# An antibody Fv against ferredoxin

The target was ferredoxin: MIKYNILHYKEDCISCGACAAICPDFWEMDEEGMAHLKESHKVEDHWERQINSEDSRARNQEAAEACPVNIIKLQKID

The starting Fv, numbered sequentially along each chain: VH: QVQLVQSGAEVKKPGASVKVSCKASGYTFKRALYNWMRQAPGQGLEWMGWIFAYNRETKYADKFQGRVTFTLDTSISTAYMELSRLRSDDTAVYYCARHAELKPAFGYWGQGTLVTVSS VL: DVVMTQSPLSLPVTLGQPASISCRSSQSLLSSSGARRLHWYLQKPGQSPQLLIYKASKRDSGVPDRFSGSGSGTDFTLKISRVEAEDVGVYYCMQNYKMTVTFGQGTKLEIK

In silico complex, binder last:
């Protein structure tokens, strides 16, 4: 089973909209124009959500690679 | 190192167009919004808009809507700003800039391109 | 549209003394997540602007700790605790909260 943690440093979002356009099942733009990771919870200075499929990993990896401020991270969970 | 290197100074007549280039190096070209600013002699900074290299989406400041066009050539890692129907009050130094990683502010600036509009 | 108003526009300062620059926005720049989308730049004579402070109070890499920023909603301040000769130039505040970018008019700091 593939397990990853998605981390999002929402405070640093520049409102480009790429993550929500690429991966709308996971990302939405809130009423302030900031990207938000759906079904995530705040941990210290970022938001987290666990995923466990290769399809989810690949789609979120594309969103992470498009982020111009590099605030979307994928961390493998052992 | 991340660098933004702009094209050289231009002299134009009123009614003409100008195209300023901004060549990027030291990072992945497509993962950036390339912002454009200008600064008239002795004046402050004015934002013109951005182009997102990932998907070519653009945002133009209202003042420049209809006169400015942002484009890209990904094969040479270069962003362009074209301003049309030039007037004498378009005389300014034009800058490209992008955000630093993990910072929602412009961390990298080109050296500037002076565009002079005179008859 | 968000209007950014700086004061003073001209700031002569004695070397080694403190300086303070004010920036006011026409709308709040505080997001619901607590981020303040107000940034400060210095443009030294003949140079491109350089980032000093981001998110109202965070120093960019390499910026001396004599520079500090504060504020929250609409009123922001940049302070220099002891002005040095290398601090000469024009200081700009910038907002990027409302999907557009607006700069203040600039504050010219010079040694008197």
């Amino acid at each position: 089973m593939i397990k990853y943690n998605i981390l999002h440093y929402k405070e640093d979002c520049i409102s480009c909209g790429a993550c929500a356009a690429i991966c709308p099942d996971f990302w939405e733009m809130d009423e302030e124009g900031m990207a938000h990771l759906k079904e995530s919870h705040k941990v210290e200075d970022h938001w987290e959500r666990q995923i466990n499929s290769e399809d989810s990993r690949a789609r979120n990896q594309e969103a992470a690679e498009a982020c111009p401020v590099n605030i979307i991270k994928l961390q493998k969970i052992d | 190192q991340v660098q933004l290197v702009q094209s050289g100074a231009e002299v134009k007549k009123p009614g003409a167009s100008v195209k300023v280039s901004c060549k990027a190096s030291g990072y992945t070209f497509k993962r950036a919004l390339y912002n454009w600013m200008r600064q008239a002699p002795g004046q402050g900074l004015e934002w013109m808009g951005w182009i997102f290299a990932y998907n070519r989406e653009t945002k133009y400041a209202d003042k420049f809507q209809g006169r400015v066009t942002f484009t890209l050539d990904t094969s040479i890692s270069t962003a362009y700003m074209e301003l049309s129907r030039l007037r004498s009050d378009d005389t300014a130094v034009y800058y490209c800039a992008r955000h630093a990683e993990l910072k929602p502010a412009f961390g990298y600036w080109g050296q500037g391109t002076l565009v002079t509009v005179s008859s | 549209d968000v209007v950014m108003t700086q004061s003073p526009l001209s700031l002569p300062v004695t070397l080694g003394q403190p300086a303070s620059i004010s920036c006011r926005s026409s709308q709040s720049l505080l997001s619901s997540s607590g981020a303040r989308r107000l940034h400060w730049y210095l443009q030294k004579p003949g140079q491109s602007p350089q980032l000093l402070i981001y998110k109202a109070s965070k120093r960019d890499s390499g910026v001396p700790d004599r520079f500090s920023g504060s504020g929250s909603g609409t009123d922001f301040t940049l302070k220099i605790s002891r002005v040095e000769a290398e601090d000469v130039g024009v200081y700009y505040c910038m907002q990027n909260y409302k999907m557009t970018v607006t700069f203040g008019q600039g504050t010219k700091l010079e040694i008197k």

All structures were computer models, and all binding effects were predicted from them rather than measured.

## The heavy-chain loops and light-chain rim

The first step combined heavy-chain R31K with light-chain S33K/R37G. R31 had packed on target E65 and hydrogen-bonded to N70, S33 had grazed the surface, and R37 had bonded to the target's C13 backbone. Compared with the starting design, predicted affinity fell sharply. No reliable pose emerged, so the loss of the arginines' bonds was only a plausible cause.

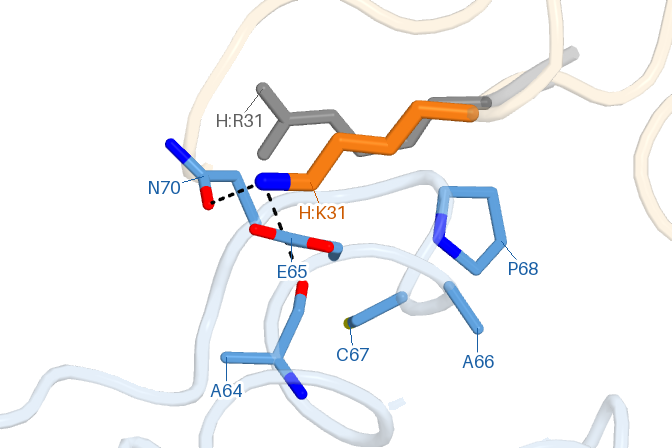
Heavy-chain R31K near target E65 and N70, with the old side chain gray, the new one orange and target residues blue. These views use one predicted model apiece and draw its polar contacts as dashes; the description keeps to bonds found in a majority of the models.

Heavy-chain A32S/Y54F came with light-chain S31E. Y54 had touched target I22 and A66 and hydrogen-bonded to E62, while A32 and S31 had brushed target P68 and E32, respectively. Modelled engagement was comparable, and the starting design stayed. F54 packed on target A18, I22 and A66, S32 made no steady contact, and light-chain E31 reached target M34. The hydroxyl's bond seemed dispensable or compensated.

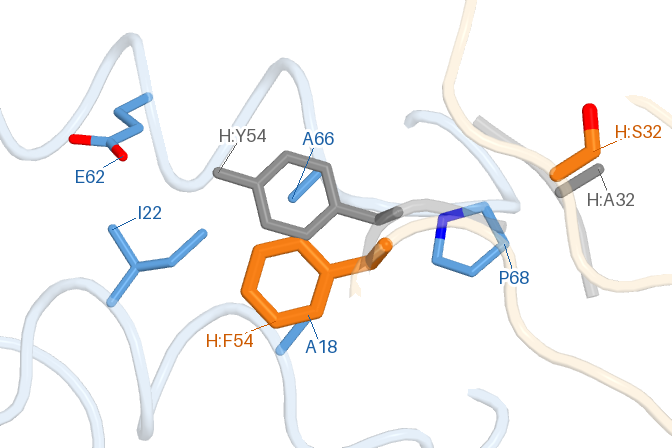
Heavy-chain A32S/Y54F with target I22, E62, A66 and P68.

Heavy-chain R31L/E101R and light-chain S31G replaced two residues touching target N70 and one grazing target E32. The binding prediction was a loss. Disruption around N70 may have contributed, but no dependable pose showed it.

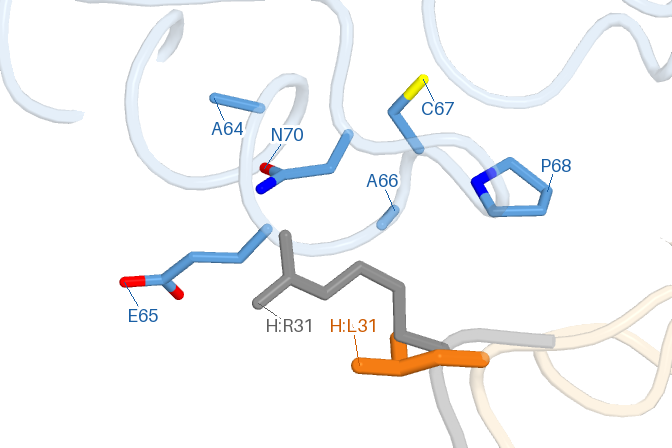
Heavy-chain R31L beside target E65 and N70.

Next came heavy-chain R31M/L102K with light-chain S31R. L102 had packed on target I71 and shared a backbone hydrogen bond with V69. Computed binding deteriorated. K102 kept both contacts and added target Y9, and light-chain R31 reached target E32 and M34. Heavy-chain M31, however, lost the arginine's bond to target N70, a possible cause.

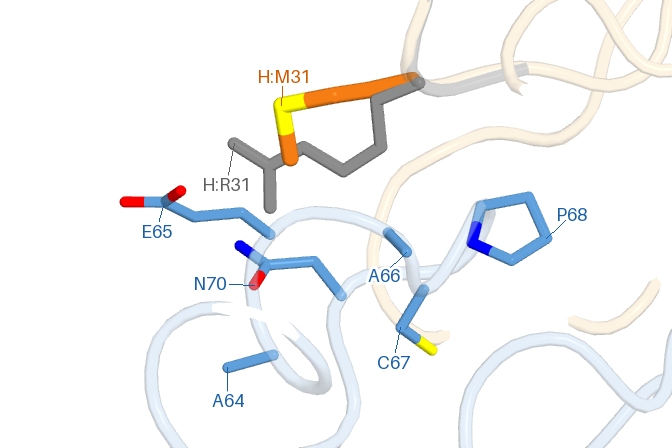
Heavy-chain R31M beside target E65 and N70.

## The acidic loop and the patch around P68

Heavy-chain E101K was paired with light-chain K55R/Y97R. E101 had touched target N70, K55 had formed salt bridges with target E11 and D12, and Y97 had hydrogen-bonded to target E32. Against the starting design, predicted affinity dropped steeply. No pose was trustworthy, but added positive charge was apparently not enough for this acidic surface.

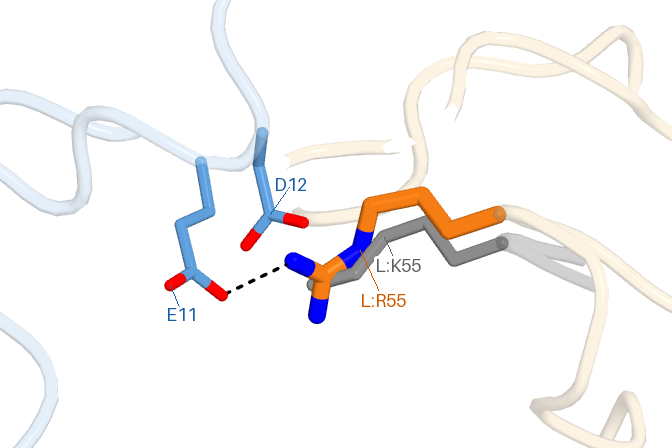
Light-chain K55R with target E11 and D12.

Heavy-chain F52Y added a hydroxyl to a ring lying on target C16, A18 and P68. Modelled engagement was similar, and the change was not kept. Tyrosine preserved the packing and bonded to the target's A66 backbone, perhaps only repaying the cost of stripping water from its hydroxyl.

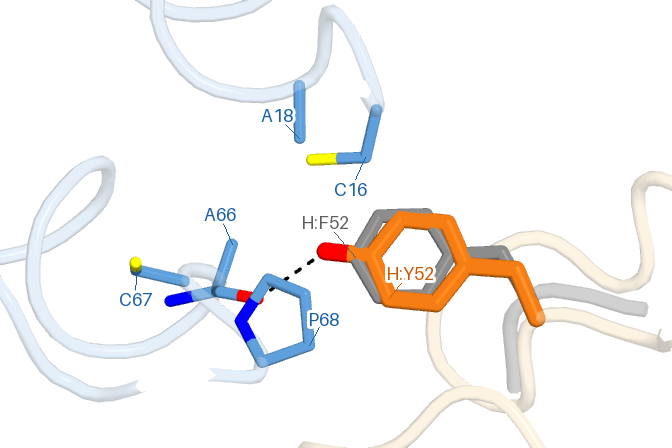
Heavy-chain F52Y with target C16, A18, A66 and P68.

Light-chain K55F replaced the lysine bridging target E11 and D12. The prediction was a large loss of binding, with no reliable pose. Phenylalanine cannot pair with carboxylates, so this single change suggested that the salt bridges anchored the interface.

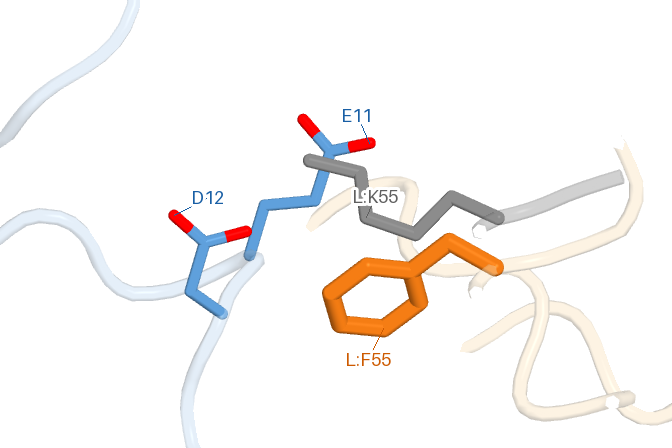
Light-chain K55F with target E11 and D12.

## Heavy-chain packing from P68 to K73

Heavy-chain L102F enlarged the residue touching target V69 and I71. Predicted binding improved, making this the best design so far. The backbone bond to V69 survived, and the ring spread over target Y9, N70, I71 and K73, probably covering surface that leucine could not reach.

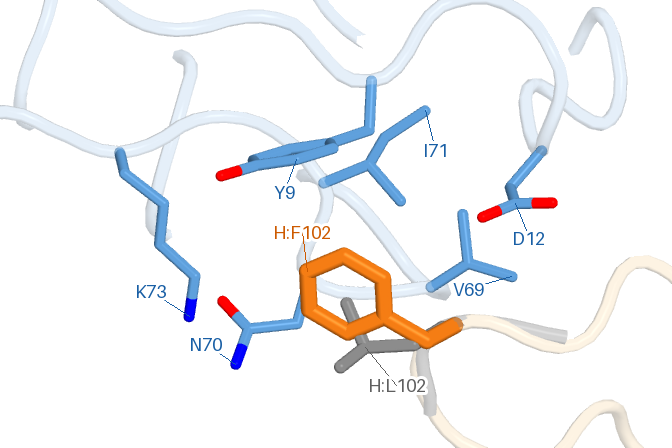
Heavy-chain L102F with target Y9, V69, N70, I71 and K73.

On that background, heavy-chain F52W enlarged the ring over target C16, A18 and P68. Compared with the best design so far, predicted affinity fell. Tryptophan added target A66, but among other shifts heavy-chain L33 lost target C16 and light-chain Y97 lost its bond to target E32. The extra bulk may have disturbed its neighbours.

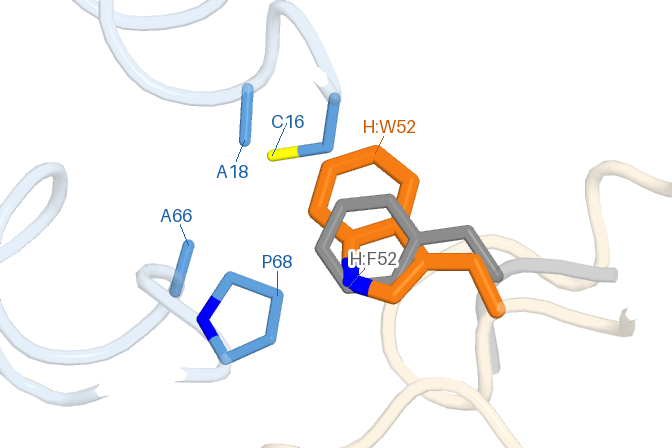
Heavy-chain F52W with target C16, A18, A66 and P68.

Heavy-chain Y27T shortened a residue that had only grazed target P68. Modelled engagement was reduced. Threonine made no steady contact, but so small a difference hardly explained the result; the tyrosine may have supported the shape of CDR-H1.

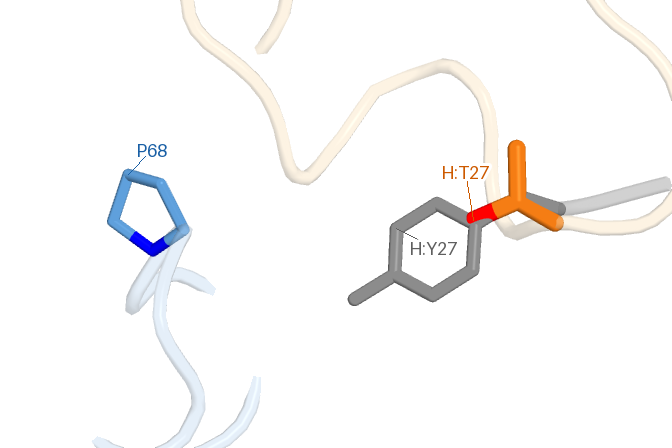
Heavy-chain Y27T near target P68.

Heavy-chain Y54V/F102L came with light-chain S32R. Y54 had covered target I22 and A66, F102 the patch around target I71, and S32 had hydrogen-bonded twice to target E32. The predicted loss of binding was large. V54 lost I22 and L102 gave up Y9, N70 and K73, while R32 gained a salt bridge to target E31. Thinner packing plausibly outweighed that bridge.

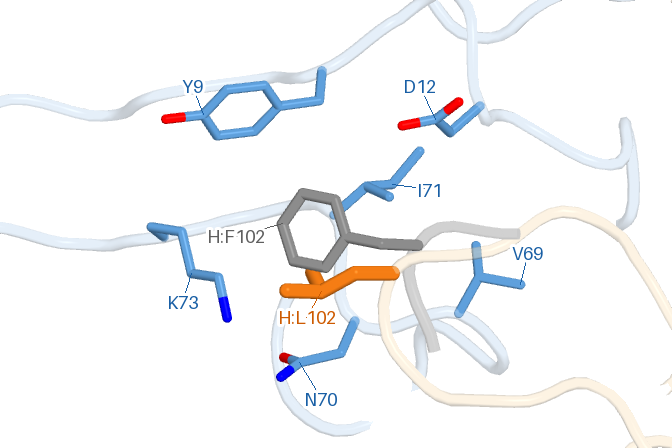
Heavy-chain F102L with target Y9, I71 and K73.

## CDR-L1 beside target E32 and M34

Light-chain S31K lengthened a residue that had scarcely reached target E32. Computed binding improved, and the change was carried forward with heavy-chain F102. Lysine bonded to the target's E32 backbone and packed on E32 and M34. No salt bridge appeared, so reach may have mattered as much as charge.

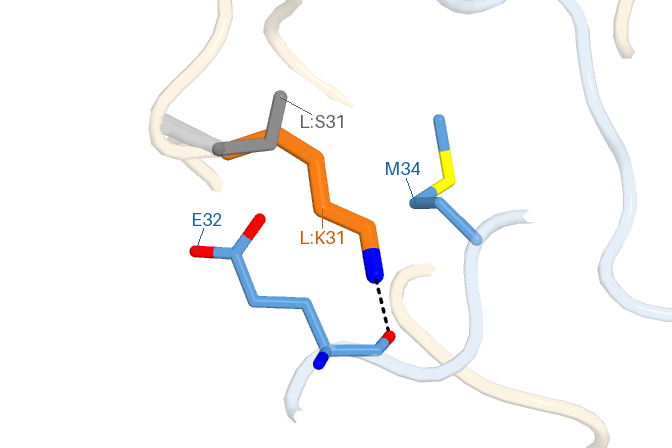
Light-chain S31K with target E32 and M34.

Light-chain K31N then replaced that lysine on target E32 and M34. Relative to the best design so far, predicted affinity declined. Asparagine only skimmed both residues, supporting the case for a long side chain.

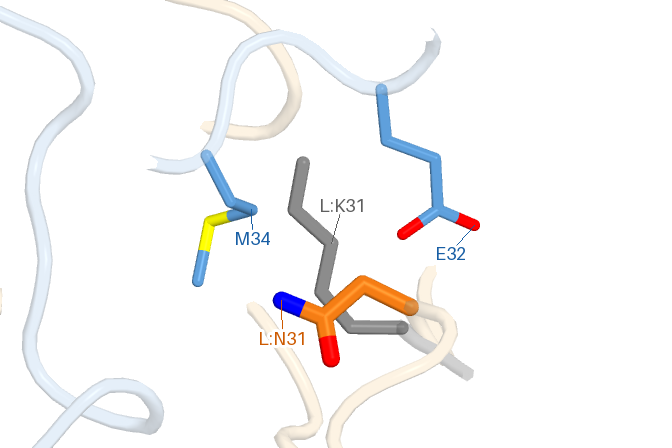
Light-chain K31N with target E32 and M34.

## Around target N70 and the interface edges

Heavy-chain R31L/E101S was combined with light-chain A35K. R31 had by now spanned target E65, C67, P68 and N70, E101 had touched target N70, and A35 target E11. Modelled engagement was greatly reduced. S101 bonded to N70 and K35 stayed on E11, but L31 merely packed on E65, again implicating the arginine without isolating it.

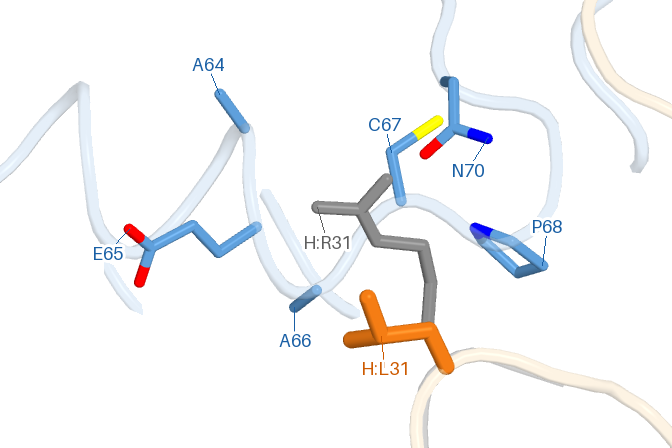
Heavy-chain R31L with target E65, C67, P68 and N70.

Heavy-chain Y27H/F102P came with light-chain Y97F. Here Y27 had bonded to the target's P68 backbone, F102 had held its patch around target I71, and Y97 had brushed target E32. The prediction was a steep loss of binding. H27 and F97 made no steady contact, and P102 hardly any. Proline lacks both an aromatic ring and an amide hydrogen, which could explain the lost packing and backbone bond to target V69.

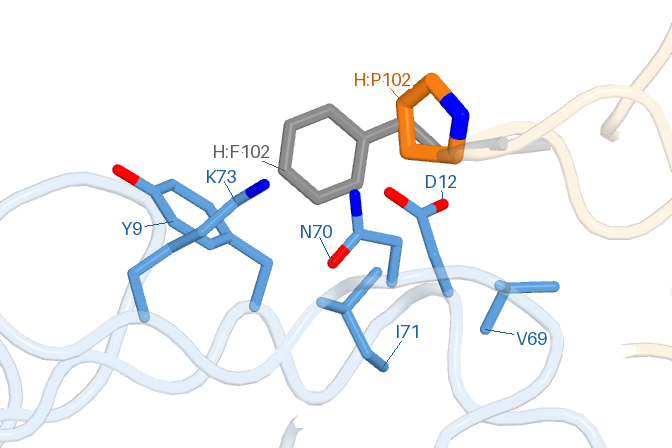
Heavy-chain F102P with target Y9, V69 and I71.

Heavy-chain F52L/F102M and light-chain K31N changed the residues resting on target C16, I71 and M34, respectively. Computed binding deteriorated. L52 lost target C16, M102 lost target N70 and K73, and N31 barely made contact. K31N had been unfavorable alone and might have sufficed.

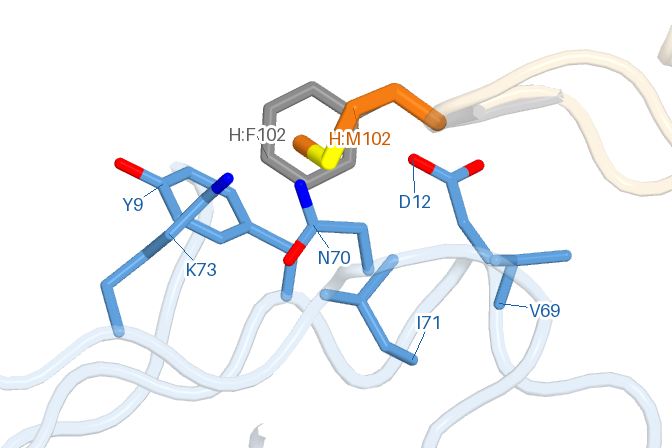
Heavy-chain F102M with target Y9, N70, I71 and K73.

Heavy-chain F52L alone removed the ring from target C16, A18 and P68. Compared with the best design so far, predicted affinity was about unchanged, and F52 stayed. Leucine touched only A18, but heavy-chain L33 picked up target C16, so neighbours may have compensated.

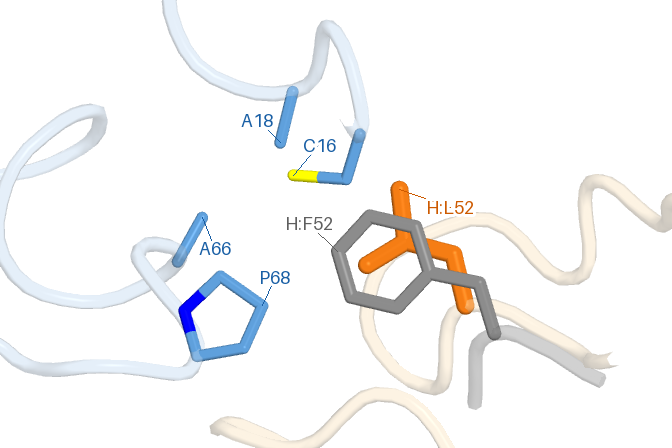
Heavy-chain F52L with target C16, A18 and P68.

Heavy-chain E101D came with light-chain S33E/A56G. E101 had packed on target N70, S33 had grazed target E11, and A56 had made no steady contact. Modelled engagement improved, and all three changes were kept. D101 hydrogen-bonded to N70, E33 formed a salt bridge with target K42 and packed on W47, and G56 stayed out of steady contact. Either acidic residue could have helped; none of the changes was tested alone.

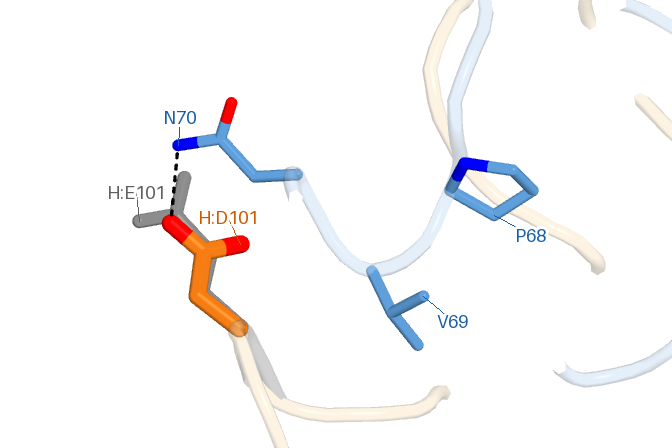
Heavy-chain E101D with target P68, V69 and N70.

## The whole interface

The best design overall carried heavy-chain E101D/L102F and light-chain S31K/S33E/A56G, and was predicted to bind far better than the start.

Its sequence was: VH: QVQLVQSGAEVKKPGASVKVSCKASGYTFKRALYNWMRQAPGQGLEWMGWIFAYNRETKYADKFQGRVTFTLDTSISTAYMELSRLRSDDTAVYYCARHADFKPAFGYWGQGTLVTVSS VL: DVVMTQSPLSLPVTLGQPASISCRSSQSLLKSEGARRLHWYLQKPGQSPQLLIYKGSKRDSGVPDRFSGSGSGTDFTLKISRVEAEDVGVYYCMQNYKMTVTFGQGTKLEIK

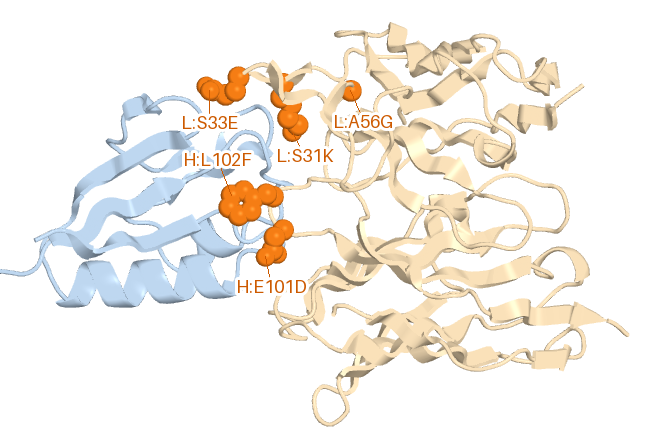
The final complex, with ferredoxin pale blue, the Fv pale orange and side chains that differ from the start as orange spheres.

On the heavy chain, the predictions favored phenylalanine at 102, covering target Y9, N70, I71 and K73 with its backbone bonded to V69. They also favored arginine at 31 and perhaps aspartate at 101, both bonding to target N70, though neither position was changed alone. Position 52 accepted phenylalanine, tyrosine or leucine, and tyrosine was preferred at 27.

On the light chain, they favored lysine at 55 against target E11 and D12, lysine at 31 reaching target E32 and M34, and possibly glutamate at 33 facing target K42.

They argued against tryptophan at heavy-chain 52, smaller residues or proline at heavy-chain 102, a short side chain at light-chain 31, and phenylalanine at light-chain 55. Adding positive charge at the expense of existing hydrogen bonds also fared poorly in the models, despite the target's acidity.